# Designing a minibinder against a Duganella histidine kinase

The target was a histidine kinase from Duganella, or possibly one domain of it.

Target sequence: MQTSYSSKRVLIVDDNAQAADVASELLDLCGYQTAVAYGGQQGLQAAASFAPDVILLDLGMPGMDGFQLAAALRARPDFRDVALVAFSAWGDNFTRQRTRAAGFDQHLTKPASLDEIVDTIAAACHA

Starting binder sequence: PPITAERLARLAYRMRAYLLDFIEKNGDEPNSEDLREIAAWLVKSYKRVYERFLREKRRRRRRR

Every structure and effect on binding described here was computed rather than measured, and is at best a reasonable guess.

## Step 1: I3L, L11M and D21S

The starting binder served as the first template and received I3L, L11M and D21S. Its loop residue Ile3 had touched target Leu29. In helix 1, Leu11 had rested against target Glu25, Leu26 and Leu29, and Asp21 against target Gln18.

The predicted verdict was greatly reduced binding. The variant could not be placed reliably on the target, so no particular contact or mutation could be blamed. The template was kept.

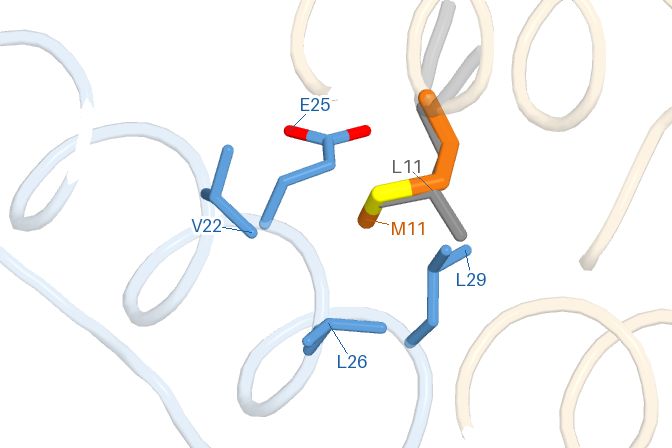
Binder mutation L11M beside target Val22, Glu25, Leu26 and Leu29, with the old side chain gray, the new one orange and target residues blue. Each close-up shows one of several predicted models, with close polar atoms joined by dashes; only those that persist from model to model count as bonds in the text.

## Step 2: S45H

S45H replaced a small residue in binder helix 2 that had touched target Leu26.

Per the model, it probably impaired recognition of the target, and it was dropped. His45 reached target Leu26, Ser113 and Leu114 and hydrogen-bonded to the Leu114 backbone, while binder Pro1 met target Gly31. However, binder Leu11, Arg48 and Arg52 lost their packing against target Leu29, Asp115 and Cys30, respectively. Accommodating the rigid ring may have cost more than its contacts repaid.

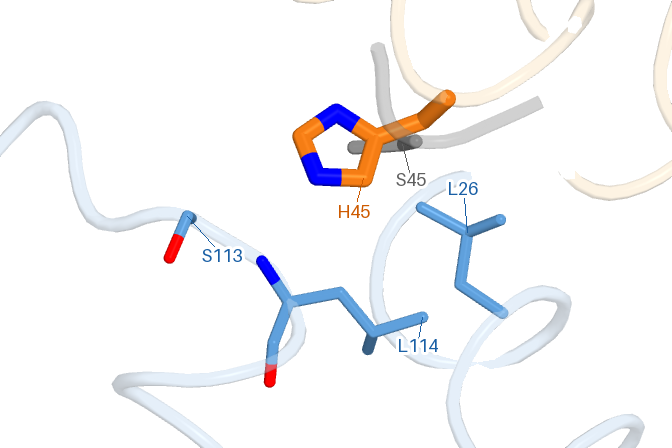
Binder mutation S45H with target Leu26, Ser113 and Leu114.

## Step 3: L11A, R48N and V49I

L11A shortened the binder leucine lying on target Glu25, Leu26 and Leu29. R48N removed an arginine salt-bridged to target Asp115, and V49I enlarged a valine touching target Leu29.

Predicted binding was much weaker, and the mutations were discarded. No dependable bound arrangement emerged. Losing both nonpolar surface and a charge pair was a plausible cause, although the effects could not be separated.

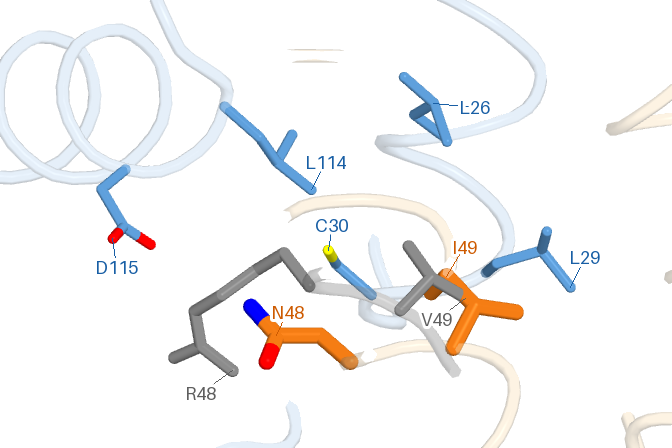
Binder mutations V49I and R48N with target Leu26, Leu29, Cys30, Leu114 and Asp115.

## Step 4: L11V, A17E and R52Y

L11V altered the same leucine, together with A17E and R52Y. Binder Ala17 had only grazed target Gln18, whereas Arg52 had touched target Cys30 and hydrogen-bonded to the backbone of target Leu29.

Engineered into the template, the set was predicted to loosen binding greatly and was rejected. Val11 lost target Leu26, Glu17 remained marginal, and Tyr52 lay against target Met1 instead. New packing of binder Trp41 on target Pro111 and Ala112, and of Val49 on target Leu26, did not compensate. Valine's shorter reach may have contributed.

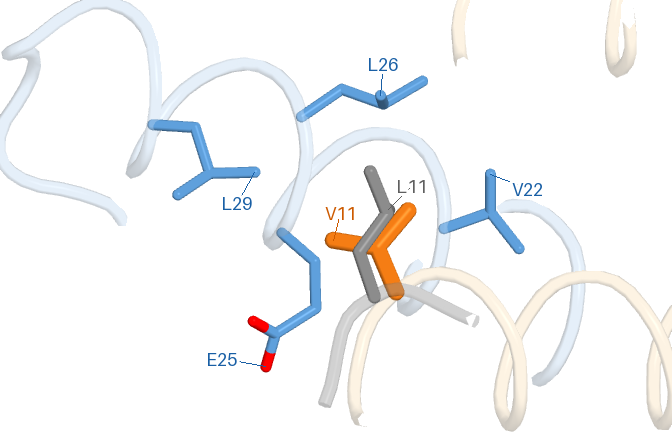
Binder mutation L11V with target Val22, Glu25, Leu26 and Leu29.

## Step 5: D21L

D21L alone exchanged the binder aspartate beside target Gln18 for a nonpolar residue of similar shape.

Relative to the template, it made the modelled interaction much weaker and was not kept. Leu21 still touched target Gln18, while distant binder Arg52 lost target Cys30. These contacts hardly explained so large a loss, though a carboxylate may suit this polar neighbourhood better than a hydrocarbon.

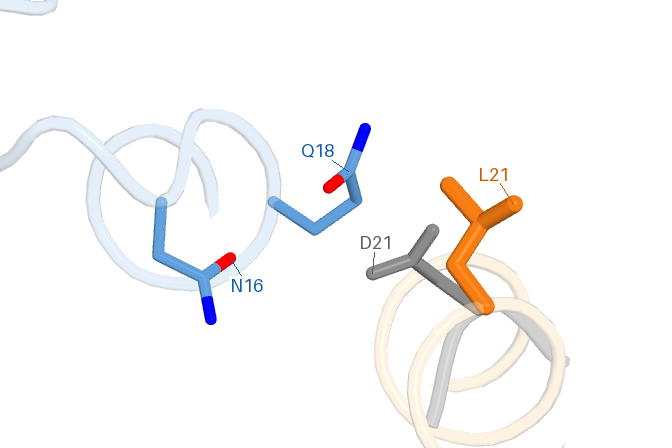
Binder mutation D21L with target Asn16 and Gln18.

## Step 6: R7K, L11F and R52K

Binder Arg7 had held target Asp28 by a salt bridge and a backbone hydrogen bond, and had touched target Leu29. R7K was combined with L11F, over target Leu26 and Leu29, and R52K, beside target Cys30.

The computed verdict was sharply reduced binding, so the template stood. Lys7 kept the salt bridge but not the hydrogen bond, and Lys52 merely brushed target Tyr5. Phe11 reached target Val22 while binder Met15 lost it, suggesting that the larger ring displaced its neighbour.

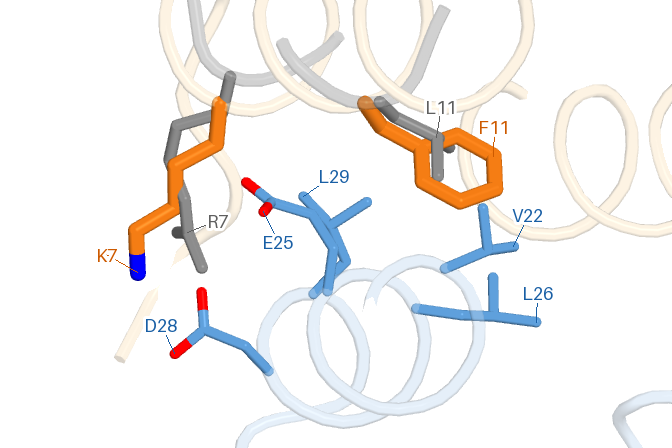
Binder mutations L11F and R7K with target Val22, Glu25, Leu26, Asp28 and Leu29.

## Step 7: R7L

R7L removed the charge from the binder side chain that had engaged target Asp28 and Leu29.

Per the model, it probably impaired recognition severely, and it was discarded. The binder's placement became too uncertain to assign contacts. Because a leucine side chain can form neither a salt bridge nor a hydrogen bond, the result suggested that the polar grip on target Asp28 mattered.

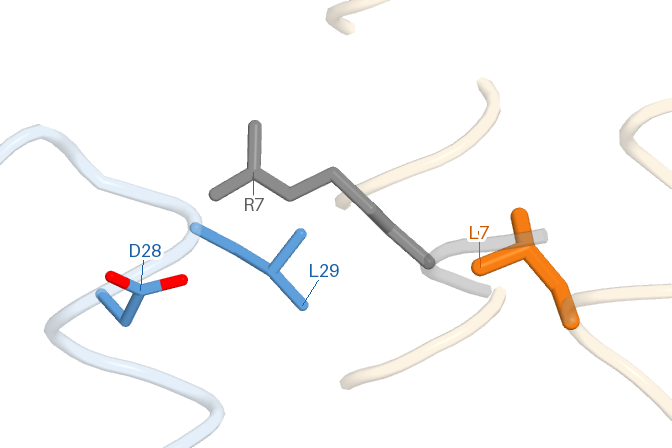
Binder mutation R7L, overlaid on the template's pose, with target Asp28 and Leu29.

## Step 8: L11Y, A17S and R48K

L11Y put an aromatic ring at the binder position facing target Glu25, Leu26 and Leu29. A17S changed the alanine near target Gln18, and R48K the arginine paired with target Asp115.

Binding after these mutations was expected to be far weaker, and none was retained. No trustworthy complex was obtained. Tyrosine's bulk and hydroxyl may have fitted poorly against the target leucines, but its effect was not isolated.

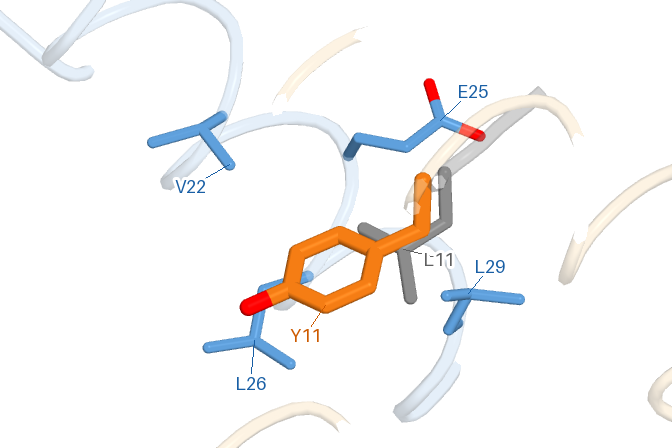
Binder mutation L11Y with target Val22, Glu25, Leu26 and Leu29.

## Step 9: P1K, W41Y and R48E

P1K, W41Y and R48E came together. Binder Pro1 had grazed target Tyr5, and Arg48 had paired with target Asp115. Binder Trp41 had covered target Val22 and Leu26 and hydrogen-bonded to the Ala112 backbone.

Built into the template, they loosened predicted binding and were dropped. Tyr41 touched target Pro111 and Ala112 but lost the tryptophan's interactions. Glu48 hydrogen-bonded to the backbone of target Leu114 and Asp115, yet brought like charges together. These drawbacks perhaps outweighed Lys1's new salt bridge to target Asp28 and binder Lys44's contact with target Ser113.

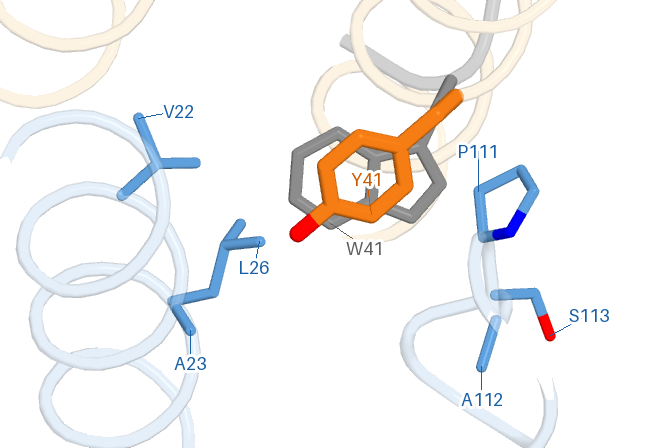
Binder mutation W41Y with target Val22, Leu26, Pro111 and Ala112.

## Step 10: R52M

R52M replaced the binder arginine that had touched target Cys30 and donated a hydrogen bond to the Leu29 backbone.

Relative to the template, it made the predicted interaction stronger, and this variant became the new template. Met52 gave up the hydrogen bond but stayed against target Cys30. A flexible, uncharged side chain probably suited that nonpolar spot, since it costs less to withdraw from water than a charged one.

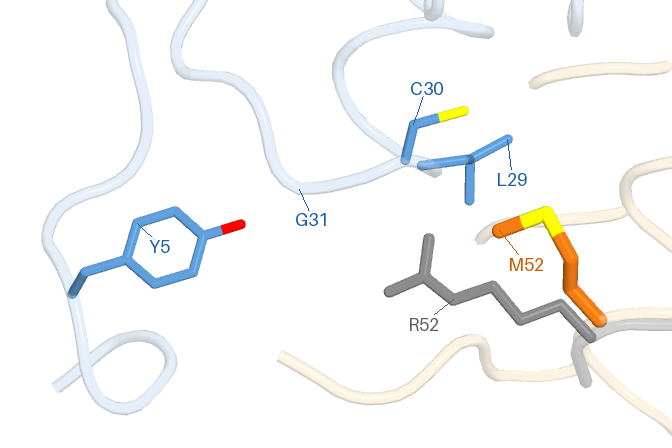
Binder mutation R52M with target Tyr5, Leu29, Cys30 and Gly31.

## Step 11: Y18V

In the template now carrying Met52, Y18V shrank a helix 1 tyrosine that had spanned target Gln18, Ala19 and Val22.

The model's verdict was reduced binding, so tyrosine stayed. Val18 kept target Gln18 and Val22 but missed Ala19, and binder Arg10 lost its packing against target Glu25. Valine was presumably too small to cover the same surface.

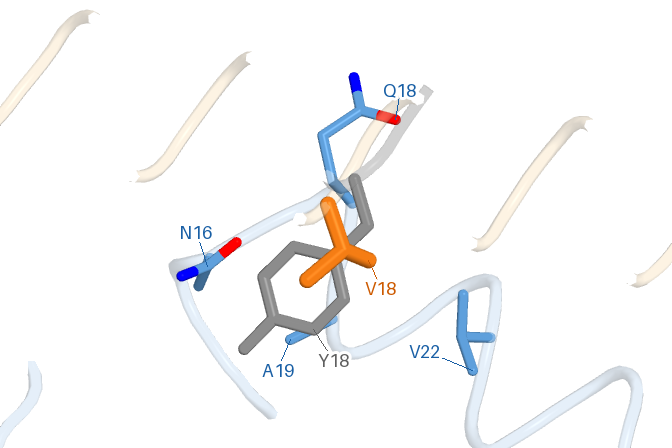
Binder mutation Y18V with target Asn16, Gln18, Ala19 and Val22.

## Step 12: R14K, R55E and R59E

R14K changed a binder arginine salt-bridged to target Asp21 and Glu25. R55E and R59E reversed two charges in helix 2 that had made no lasting target contact.

Per the model, the set probably enhanced recognition, and all three mutations entered the template. Lys14 lay against both target acids but bridged only Glu25, while Glu55 and Glu59 remained outside the interface. The contacts did not explain the gain. The glutamates may have eased repulsion within the binder's arginine-rich tail, but no mutation could be credited individually.

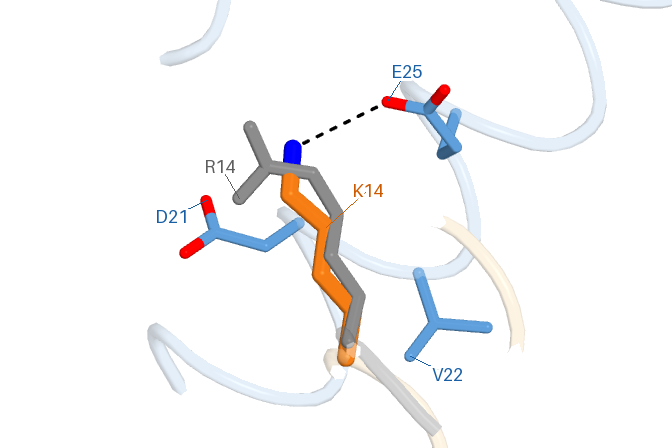
Binder mutation R14K with target Asp21, Val22 and Glu25.

## Step 13: M15L

M15L substituted a branched side chain for the binder methionine resting on target Val22.

Computed binding after M15L was weaker, and methionine was retained. Leu15 still touched target Val22, although a contact that the template's Arg48 now made with target Met1 disappeared. The local contacts offered no clear explanation; methionine's flexibility may simply have allowed a closer fit.

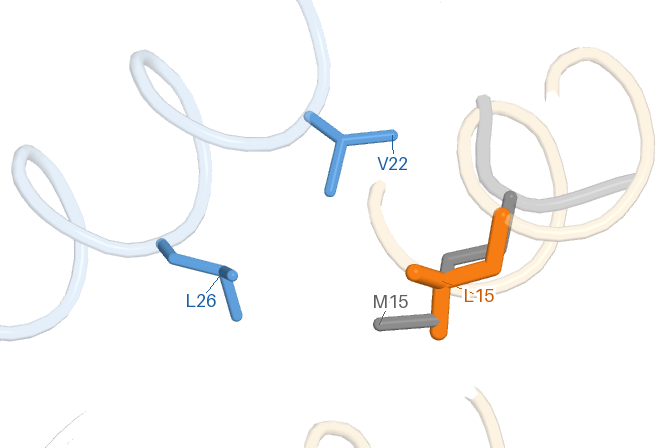
Binder mutation M15L with target Val22 and Leu26.

## Step 14: A5P

A5P placed proline near the start of binder helix 1, where alanine had no persistent target contact.

Engineered into the template, it roughly preserved predicted binding but was not adopted. Pro5 likewise stayed clear of the target, and binder Arg48 lost target Met1. Proline is often tolerated in a helix's first turn, which probably applied here.

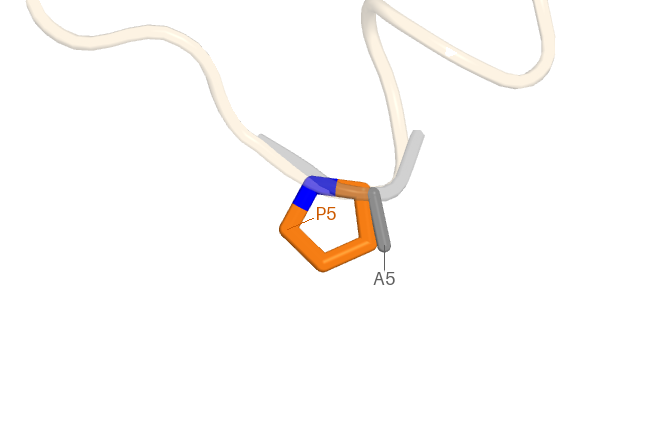
Binder mutation A5P, with no target residue near enough to be drawn.

## Step 15: I38L, V43K and S45Q

I38L, V43K and S45Q all fell in binder helix 2. Of the original residues, only Ser45 had consistently touched the target, at Leu26.

Relative to the template, the modelled interaction was neither clearly stronger nor weaker, and the template was unchanged. Leu38 and Lys43 stayed outside the interface. Gln45 touched target Leu26 and Ser113 and hydrogen-bonded to the Leu114 backbone, but binder Trp41 lost target Val22 and Leu26, and Arg48 lost target Met1. Gains and losses may have cancelled.

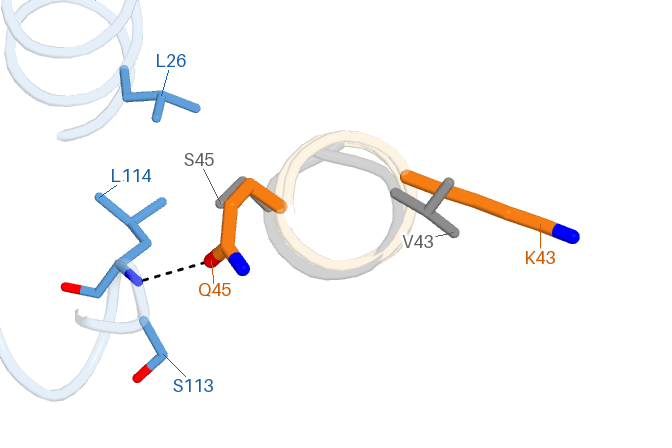
Binder mutations S45Q and V43K with target Leu26, Ser113 and Leu114.

## Step 16: M15Q, Y18V and D21E

M15Q, Y18V and D21E changed successive turns of binder helix 1, which together had covered target Gln18, Ala19 and Val22.

The predicted verdict was greatly reduced binding, and the set was rejected. Gln15 kept target Val22, Val18 again missed target Ala19, and Glu21 only skimmed target Asn16 and Gln18. Binder Trp41 also lost target Leu26. The drop exceeded that of Y18V in the earlier template, suggesting that one or both accompanying mutations added to it.

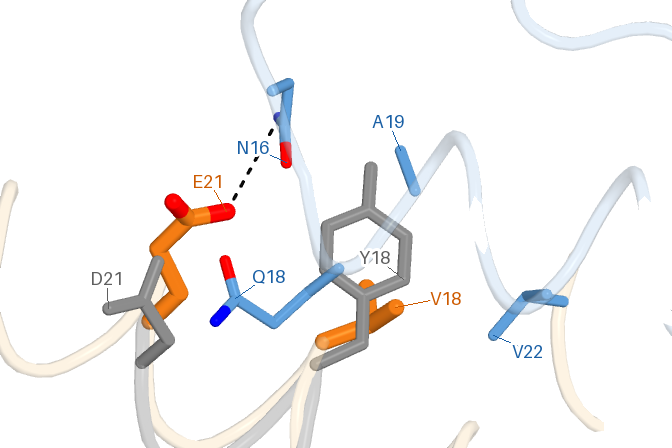
Binder mutations Y18V and D21E with target Asn16, Gln18, Ala19 and Val22.

## Step 17: D21T, E37V and S45I

D21T, E37V and S45I introduced three beta-branched residues. Binder Asp21 had contacted target Gln18, Glu37 had grazed target Pro111, and Ser45 had touched target Leu26.

Per the model, they probably impaired recognition severely, and none was carried forward. No reliable binding geometry was found, leaving the cause open. Branching close to the backbone tends to destabilize helices and may have played a part.

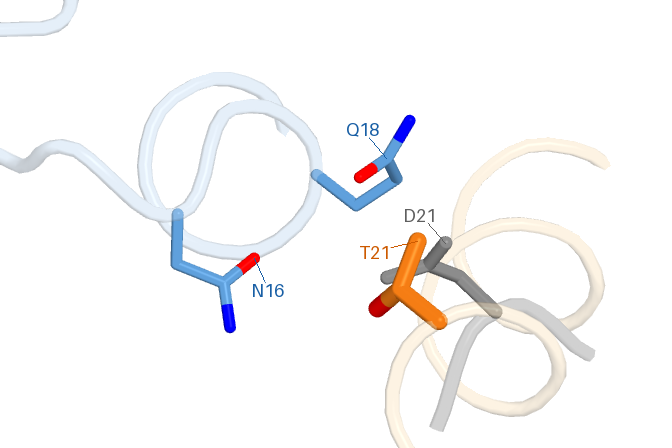
Binder mutation D21T, overlaid on the template's pose, with target Asn16 and Gln18.

## Step 18: L11F, R48K and V49L

L11F was combined with R48K and V49L. Binder Leu11 had covered target Glu25, Leu26 and Leu29, sharing the last with Val49. Binder Arg48 had touched target Met1 and Leu114 and paired with Asp115.

Predicted binding was much weaker, and the template was kept. Leu49 added target Leu26, but Lys48 lost the salt bridge, and binder Arg10 lost its packing against target Glu25. As in step 6, Phe11 gained target Val22 while binder Met15 lost it, again suggesting crowding.

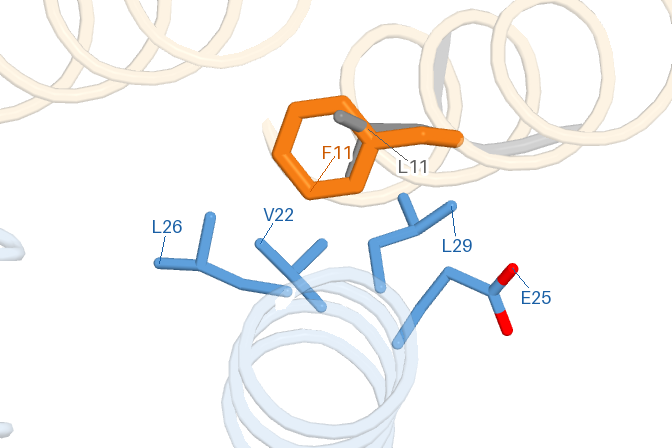
Binder mutation L11F with target Val22, Glu25, Leu26 and Leu29.

## The resulting design

The best design was that of step 12, carrying R14K, R52M, R55E and R59E. It was predicted to bind far better than the starting binder, with a confidently modelled interface.

Final binder sequence: PPITAERLARLAYKMRAYLLDFIEKNGDEPNSEDLREIAAWLVKSYKRVYEMFLEEKRERRRRR

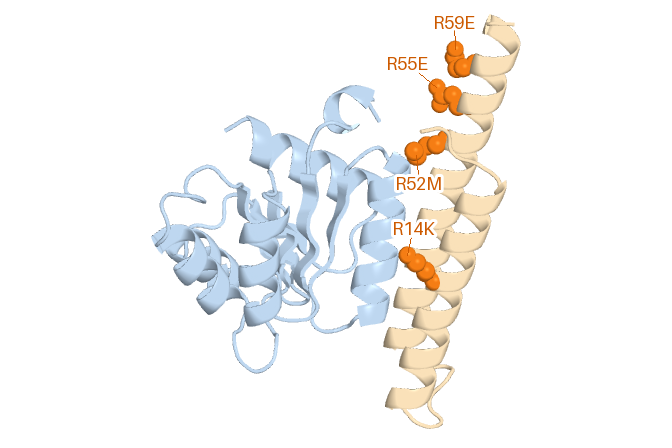
The whole final complex, with the target pale blue, the binder pale orange and side chains that differ from the start as orange spheres.

## What this target wants from a binder

The predictions favored nonpolar cover for target Val22, Leu26, Leu29 and Cys30, supplied by binder Ile3, Leu11, Met15, Tyr18, Trp41, Val49 and Met52. Single mutations supported methionine over leucine at 15, tyrosine over valine at 18, and methionine over arginine at 52. Every replacement of Leu11 fared much worse, though always alongside other mutations.

Around this patch, the predictions favored positive binder residues facing target acids: Arg7 at Asp28, Arg10 and Lys14 at Glu25, and Arg48 at Asp115. They also favored binder Asp21 beside target Gln18. At binder position 45, serine sufficed, and glutamine was tolerated in combination.

The clearest changes to avoid were leucine in place of binder Arg7 or Asp21. The predictions also disfavored histidine at 45 and, less conclusively, aromatic rings at 11 and replacement of Trp41 or Arg48. Larger side chains at 11 and 45 gained contacts while their neighbours lost them, and none of those variants improved predicted binding.